The starting design is a 71-residue, three-helix minibinder set against the DNA repair protein RadC from Betaproteobacteria, possibly just one domain of it.

Target: MDTATIGAPLASAPHICAPAIASAIAPHEDAVIQAAMAILKARMTVPGCALSSPHVVRDFLLLQMAGLDREVFGVVFLNAQHQVIAFEVMFQGTLTQTSVYPREVLRAALKHNAAAVILAHNHPSGVITPSRADELLTQTLKSALAMVDVRVLDHMVCGHGSAYSFAEHGLLK

Starting binder: DEKRRKEYLKFLKELKKKVKKKFKKSKGSSEILEVIDEAVDSEIKKMKNGNFNEYYSVKIIVVLMIIARAL

In silico complex, binder last:
């Protein structure tokens, strides 16, 4: 398929295309959600605020990860003062697993000149207990990032409004 | 699914009460509470009428949980 966009050459497009579907879903709910996300992002990235209140980062991640129907893997990048400098959703997976490449995480950490990271992913089921695969992935990333002097401060498994912290449960050793 | 919808509806109603109570105690802006109430009531109405969207339901619940923790 050579087109960047399908359907543009048809001057009177068939009515089977419903471009208004997204606008019909929930304008009130969407406005509140987008405002909350913007406020949390602003608070998280302002120097001095997000580091003194780690719950701001947790709440940002919870809202970012909530309600998704697939696993996504995201990374919060922090500087040497543990101030948040960026957040990226880096991978998406099937409902049963996420494919995460340590090389890409390392590349992003170096791009941002990060000294530390917080890892995050969701379970669409809402269950926040990490799997054995989540534990192994975390150790792999911790080892890889340590070789370039980047610390993994935590890994948050996000469910429906609650999160499991690897650091709080002693799984980051 | 119908089980998850019922769970979210119950939880959303409980969170709405908790947030309103905490807003009243903190003397928070009535204008902000009205915006939140409108969005929550819209979501509750959609859940009752079978127009359920888990994405929006869960995100609204998380917004309320964040507000409740901040108050």
């Amino acid at each position: 398929m050579d087109t960047a966009t399908i359907g543009a050459p048809l001057a009177s497009a068939p009515h089977i295309c419903a471009p208004a579907i997204a606008s019909a879903i929930a304008p009130h709910e969407d406005a509140v959600i987008q405002a909350a996300m913007a406020i949390l992002k602003a608070r998280m990235t302002v120097p001095g605020c997000a580091l003194s209140s780690p719950h701001v980062v947790r709440d940002f991640l919870l809202l970012q990860m909530a309600g998704l129907d697939r696993e996504v893997f995201g990374v919060v990048f922090l500087n040497a003062q543990h101030q948040v400098i960026a957040f990226e959703v880096m991978f998406q997976g099937t409902l049963t697993q996420t494919s995460v490449y340590p090389r890409e995480v390392l590349r992003a950490a170096l791009k941002h000149n990060a000294a530390a990271v917080i890892l995050a992913h969701n379970h669409p089921s809402g269950v926040i207990t990490p799997s054995r695969a989540d534990e192994l992935l975390t150790q792999t990333l911790k080892s890889a990032l340590a070789m370039v002097d980047v610390r993994v401060l935590d890994h948050m498994v996000c469910g429906h409004g609650s999160a499991y912290s690897f650091a709080e449960h002693g799984l980051l050793k | 699914d119908e089980k998850r919808r019922k769970e979210y509806l119950k939880f959303l109603k409980e969170l709405k009460k908790k947030v309103k109570k905490k807003f009243k105690k903190s003397k928070g802006s009535s204008e902000i509470l009205e915006v939140i109430d409108e969005a929550v009531d819209s979501e509750i109405k959609k859940m009752k009428n079978g127009n359920f969207n888990e994405y929006y339901s869960v995100k609204i619940i998380v917004v309320l949980m964040i507000i409740a923790r901040a108050l």

The binder's third helix does most of the touching, lying across target V32, I33, A36, L40 and L63 and reaching the loop at A66 to L68. Its second helix passes target E29, and its first hydrogen-bonds to target H160. All structures and binding effects here are computed, not measured.

## Design 1: positions 7 and 56

Binder E7 has no steady contact, while Y56 rests on target A26, E29, D30 and I33. In our computational screen, E7→R + Y56→R is predicted to weaken binding greatly. No reliable pose emerges. Losing the ring's packing is the likelier cause, though the pair cannot establish that.

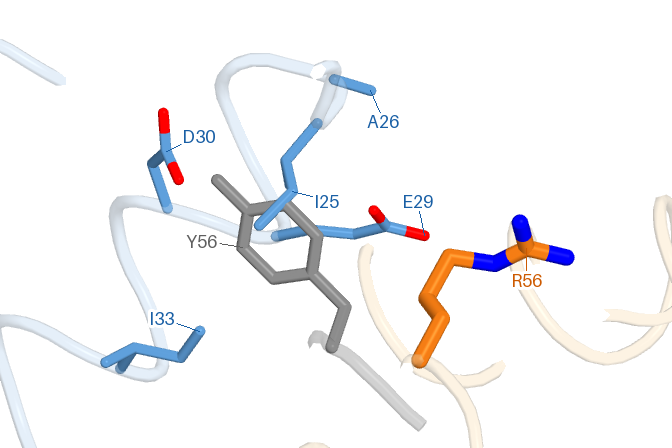
Y56→R near target A26, E29, D30 and I33, with the old side chain gray, the new one orange and target residues blue. These views use one predicted model apiece and draw its polar contacts as dashes; some don't hold up in repeat predictions, and the text doesn't count them.

## Design 2: positions 38 and 59

The binder is altered by E38→L + K59→I. E38 grazes target H28; K59 lies against target I33, L63 and A66 and hydrogen-bonds to the backbone there. The predicted grip is much looser, with no trustworthy pose. Isoleucine's side chain cannot donate those hydrogen bonds, which may contribute.

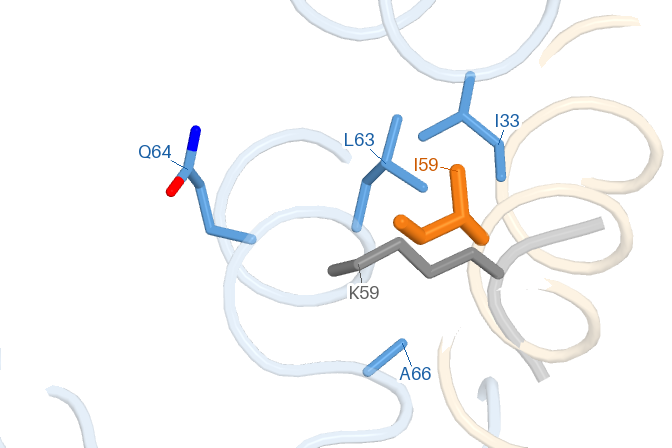
K59→I, overlaid on the earlier pose, near target I33, L63, Q64 and A66.

## Design 3: position 56

Now Y56→R comes alone, removing the ring that lies on target A26, E29, D30 and I33. What it does, basically, is reduce predicted binding sharply, again leaving the pose unresolved. Despite the nearby acids, a flexible positive side chain apparently cannot replace the ring.

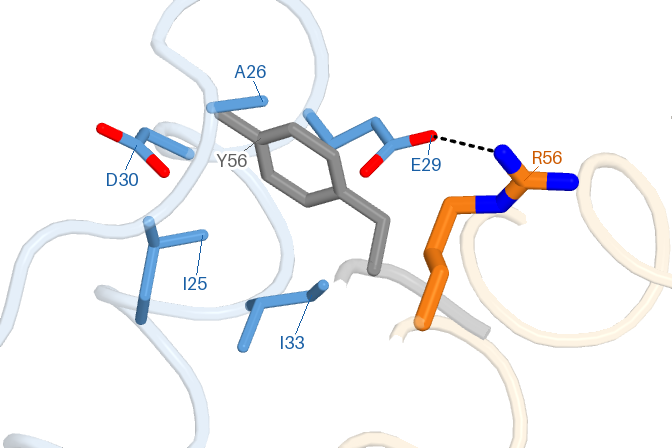
Y56→R near target I25, A26, E29, D30 and I33.

## Design 4: positions 49, 59 and 63

Binder N49 has no steady partner, K59 bonds to the target backbone, and V63 touches target A36 and L63. N49→Q + K59→Q + V63→A is predicted to strengthen binding, and becomes the current lead.

The pose shifts: Q59 keeps target I33, A63 meets target V32 and I33, and Q49 stays free. Binder Y55 gains target G67 and D69, while Y56 leaves I33. Smaller side chains may let the helix settle differently, but no single change can take the credit.

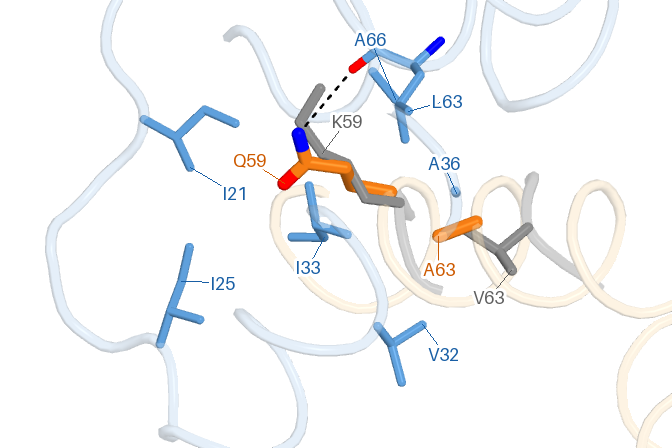
K59→Q + V63→A near target V32, I33, A36, L63 and A66.

## Design 5: positions 4, 39 and 67

Next comes R4→M + A39→E + I67→L. Binder R4 leans on target H160, A39 brushes target H28 and V32, and I67 covers target V32 and A36. The modelled grip loosens. M4 and L67 keep their predecessors' partners, with L67 adding target A35, but binder Y56 loses target I21 and I25. E39 hardly engages, and its charge may be unwelcome near target E29.

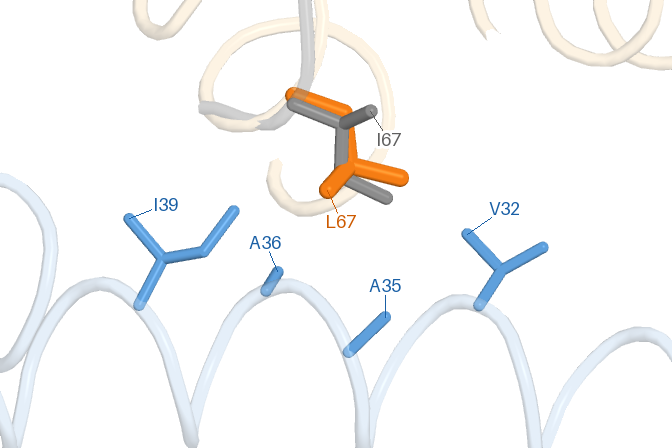
I67→L near target V32, A35, A36 and I39.

## Design 6: position 36

Binder I36 only skims target V32. What I36→D does is cut predicted binding severely. The aspartate finds no steady partner, and the contacts explain little. Possibly the isoleucine supports the binder's own core, where a charge would be costly.

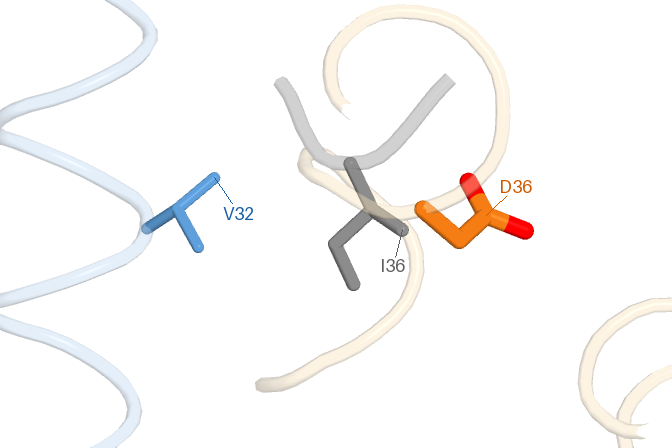
I36→D near target V32.

## Design 7: position 43

Binder E43 sits close to target E29, acid beside acid. In the screen, E43→R is predicted to strengthen binding, and it is carried into the current lead. R43 lies against target E29 and forms a salt bridge, while binder A39 gains target H28 and E29. Turning repulsion into attraction is the natural reading.

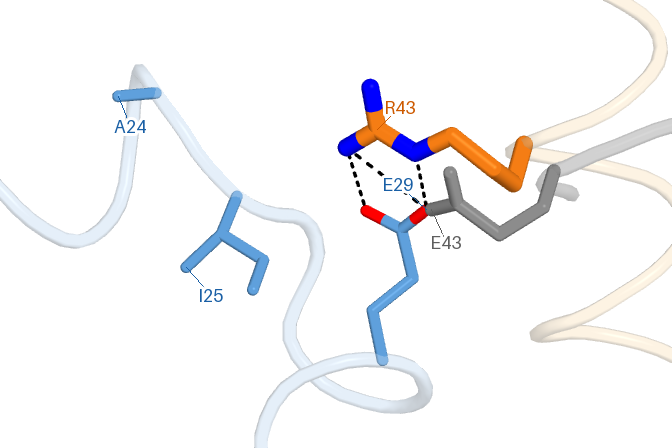
E43→R near target A24, I25 and E29, with the old binder overlaid on the new pose.

## Design 8: positions 60, 63 and 70

The binder takes I60→N + A63→Y + A70→Q. I60 touches target E29 and I33, A63 target V32 and I33, and A70 target I39. Its predicted hold becomes far weaker, and no convincing pose is found. Amides on a greasy surface and a bulky ring in alanine's space are both plausible culprits.

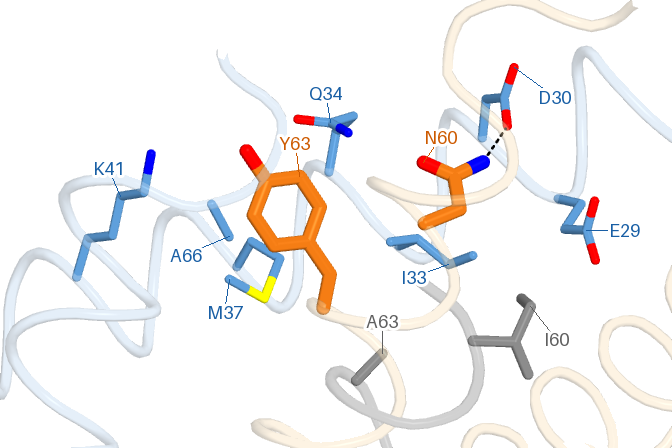
I60→N + A63→Y near target E29, D30, I33 and M37.

## Design 9: positions 55, 59 and 67

Binder Y55 rests on target G67 and L68, Q59 touches target I33 and bonds to the L63 backbone, and I67 covers target A36. The computed effect of Y55→F + Q59→L + I67→K is a steep drop in binding, with the placement uncertain. Position 59 again loses its hydrogen-bond donor, and lysine brings charge to a nonpolar patch; either could matter.

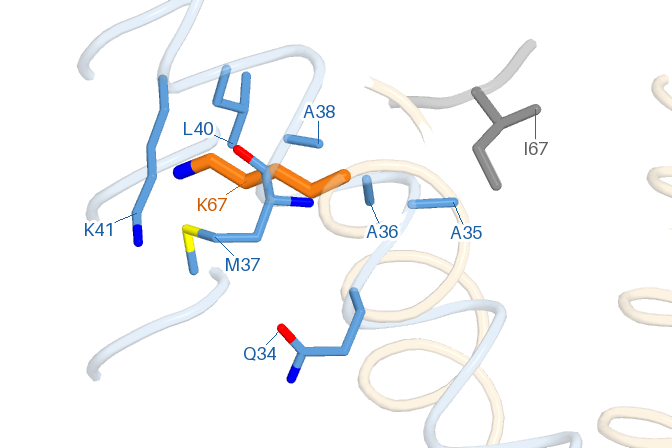
I67→K, overlaid on the earlier pose, near target A35, A36 and L40.

## Design 10: positions 54 and 55

Binder E54 hydrogen-bonds to target H160, and Y55 lies over target G67 and L68. E54→H + Y55→K is predicted to weaken binding. H54 keeps the hydrogen bond and adds packing on target G67 and H160, but K55 retains only L68. Lysine probably covers this loop less well than a flat ring.

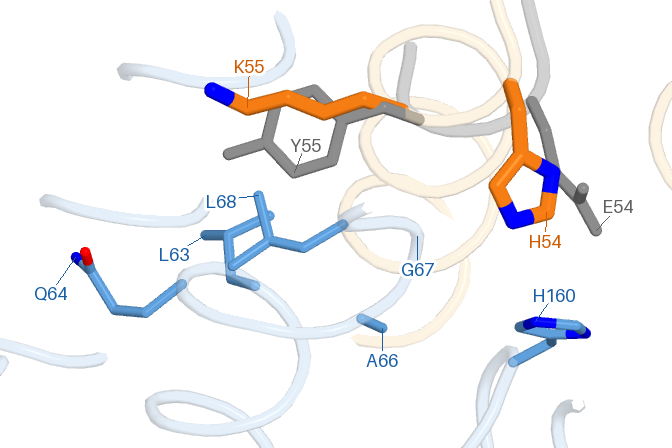
E54→H + Y55→K near target G67, L68 and H160.

## Design 11: positions 38 and 60

The binder is altered by E38→M + I60→L. E38 touches target H28, with a backbone hydrogen bond, and I60 contacts target E29 and I33. The predicted grip tightens, and both changes join the current lead.

M38 rests on target H28, and L60 moves onto target V32. Binder Y55 gains a hydrogen bond to the target Q64 backbone, while E54 and V58 let go of target H160. Better nonpolar fit, or one less acid near target E29, could explain the gain.

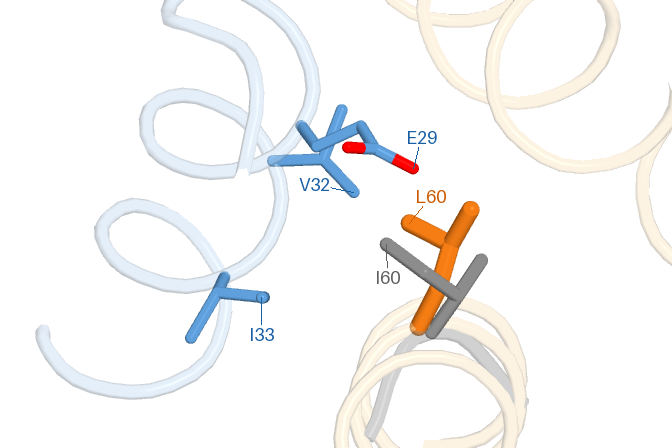
I60→L near target E29, V32 and I33.

## Design 12: positions 8, 39 and 56

Binder Y8 grazes target H160, A39 sits against target H28 and E29, and Y56 now rests on target I25. What Y8→F + A39→V + Y56→R does is reduce predicted binding drastically. F8 has no steady contact, V39 adds target V32, and R56 forms salt bridges with target E29 and D30. But the pose shifts and binder K46 loses its own bridge to E29, so the new pairs may come at the expense of overall fit.

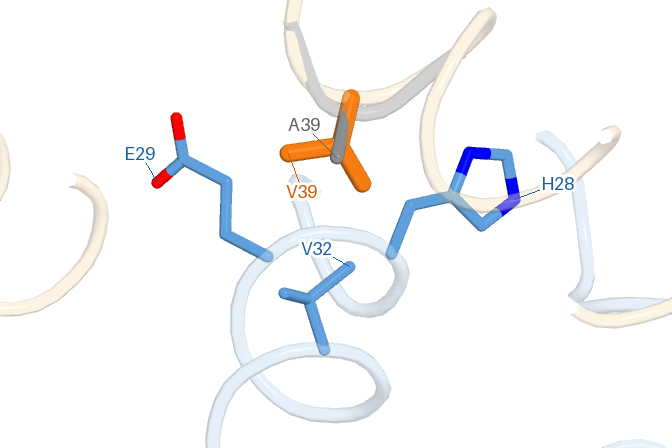
A39→V near target H28, E29 and V32, with the old binder overlaid on the new pose.

## Design 13: position 42

Binder S42 lightly touches target A26 and E29. S42→A is predicted to leave binding about unchanged, and is not kept. Alanine still brushes A26, so the hydroxyl seems to contribute little in this pose.

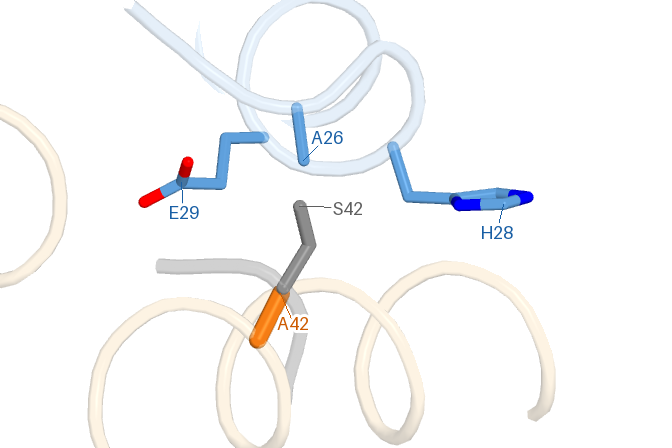
S42→A near target A26, H28 and E29.

## Design 14: positions 39, 52 and 54

Here the change is A39→K + F52→Q + E54→K. Binder A39 abuts target H28 and E29, F52 has no steady contact, and E54 skims target G67 and H160. The modelled hold loosens greatly, without a dependable pose. Lysine may be too large at 39, or F52 may help the binder fold.

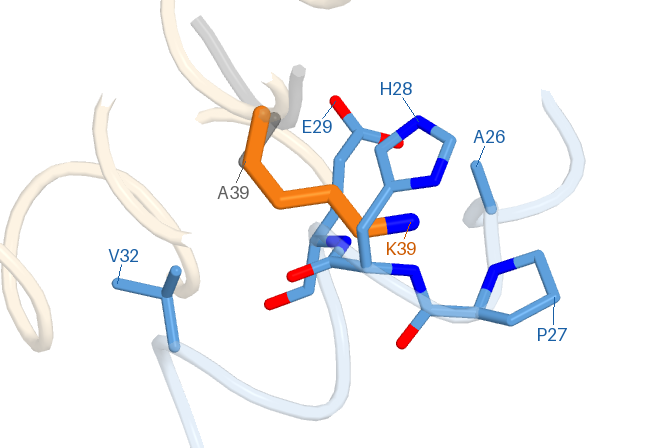
A39→K, overlaid on the earlier pose, near target H28, E29 and V32.

## Design 15: positions 4, 8 and 51

Binder R4 leans on target H160, Y8 grazes it, and loop residue N51 brushes target A22 and S23. R4→L + Y8→Q + N51→W lowers predicted binding. L4 and Q8 keep much the same contacts, and W51 finds no partner. Binder E54 regains its bond to target H160, but K46 loses its bridge to target E29, perhaps the costlier side of the trade.

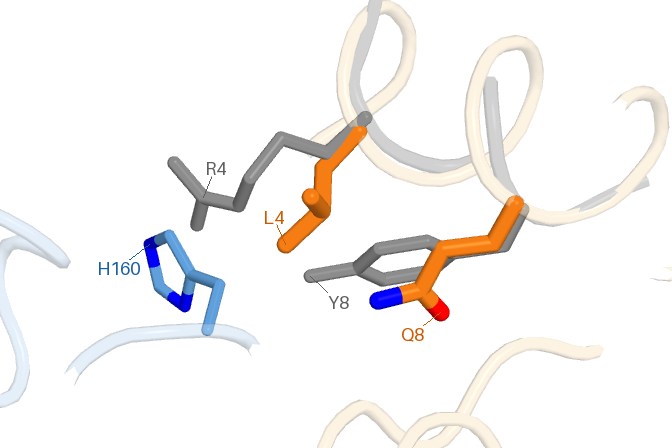
R4→L + Y8→Q near target H160.

## Design 16: positions 36, 39 and 56

Binder I36 skims target V32, A39 meets target H28 and E29, and Y56 covers target I25. I36→L + A39→V + Y56→R is predicted to weaken binding. L36 still only skims, V39 adds target P27 and V32, and R56 pairs with target E29 and D30. As in design 12, the pose moves, binder V35 leaves target H28, and K46 loses its bridge. Either shared change could be responsible.

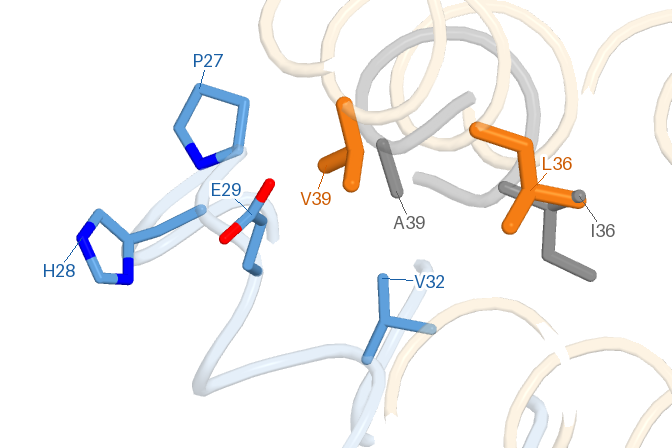
I36→L + A39→V near target P27, H28, E29 and V32.

## Design 17: positions 43, 63 and 70

The binder is altered by R43→M + A63→E + A70→M. R43 bridges to target E29, A63 nestles against target V32 and I33, and A70 touches target I39. The predicted grip is far looser, and no clear pose remains. Giving up the salt bridge and pressing an acid onto hydrophobic residues are both likely liabilities.

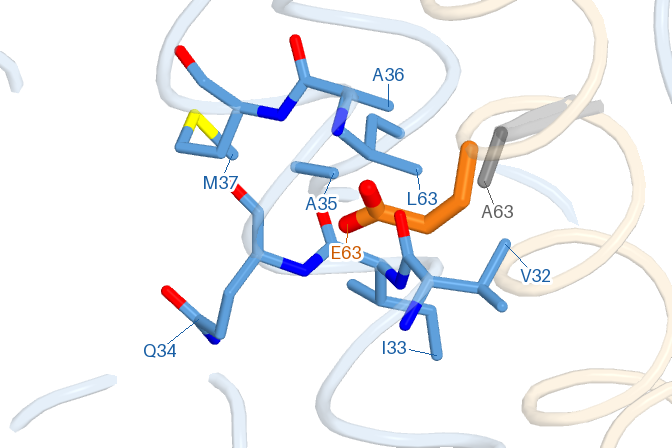
A63→E, overlaid on the earlier pose, near target V32, I33, A36 and L63.

## What the target asks for

The best overall is design 11, carrying E38→M + E43→R + N49→Q + K59→Q + I60→L + V63→A. It is predicted to bind far better than the start, with a confidently modelled interface.

Final binder: DEKRRKEYLKFLKELKKKVKKKFKKSKGSSEILEVIDMAVDSRIKKMKQGNFNEYYSVQLIVALMIIARAL

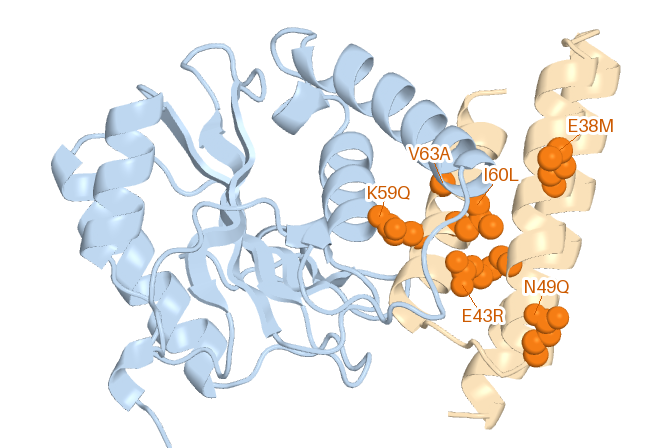
The final complex, target pale blue and binder pale orange, with side chains that differ from the start as orange spheres.

The predictions favor a nonpolar face on the binder's third helix, with L60, V62, A63, L64, I66, I67 and A70 covering target V32, I33, A36, I39, L40, L62 and L63. Around it, they favor tyrosines at binder 55 and 56 against the target's loops, and a donor such as glutamine at 59 for the target backbone. Target E29 is best met by positive charge, from binder R43 and K46, and target H28 by nonpolar V35, M38 and A39. Binder R69 pairs with target D59 throughout, wherever a pose is described, but is never varied.

The clearest things to avoid, on these predictions, are an acid at binder 43, aspartate at 36 and arginine at 56, even where it makes salt bridges. Larger residues at 39, bulk or charge at 63, lysine at 67 and purely hydrophobic residues at 59 also look unfavorable, though they appear only alongside other changes.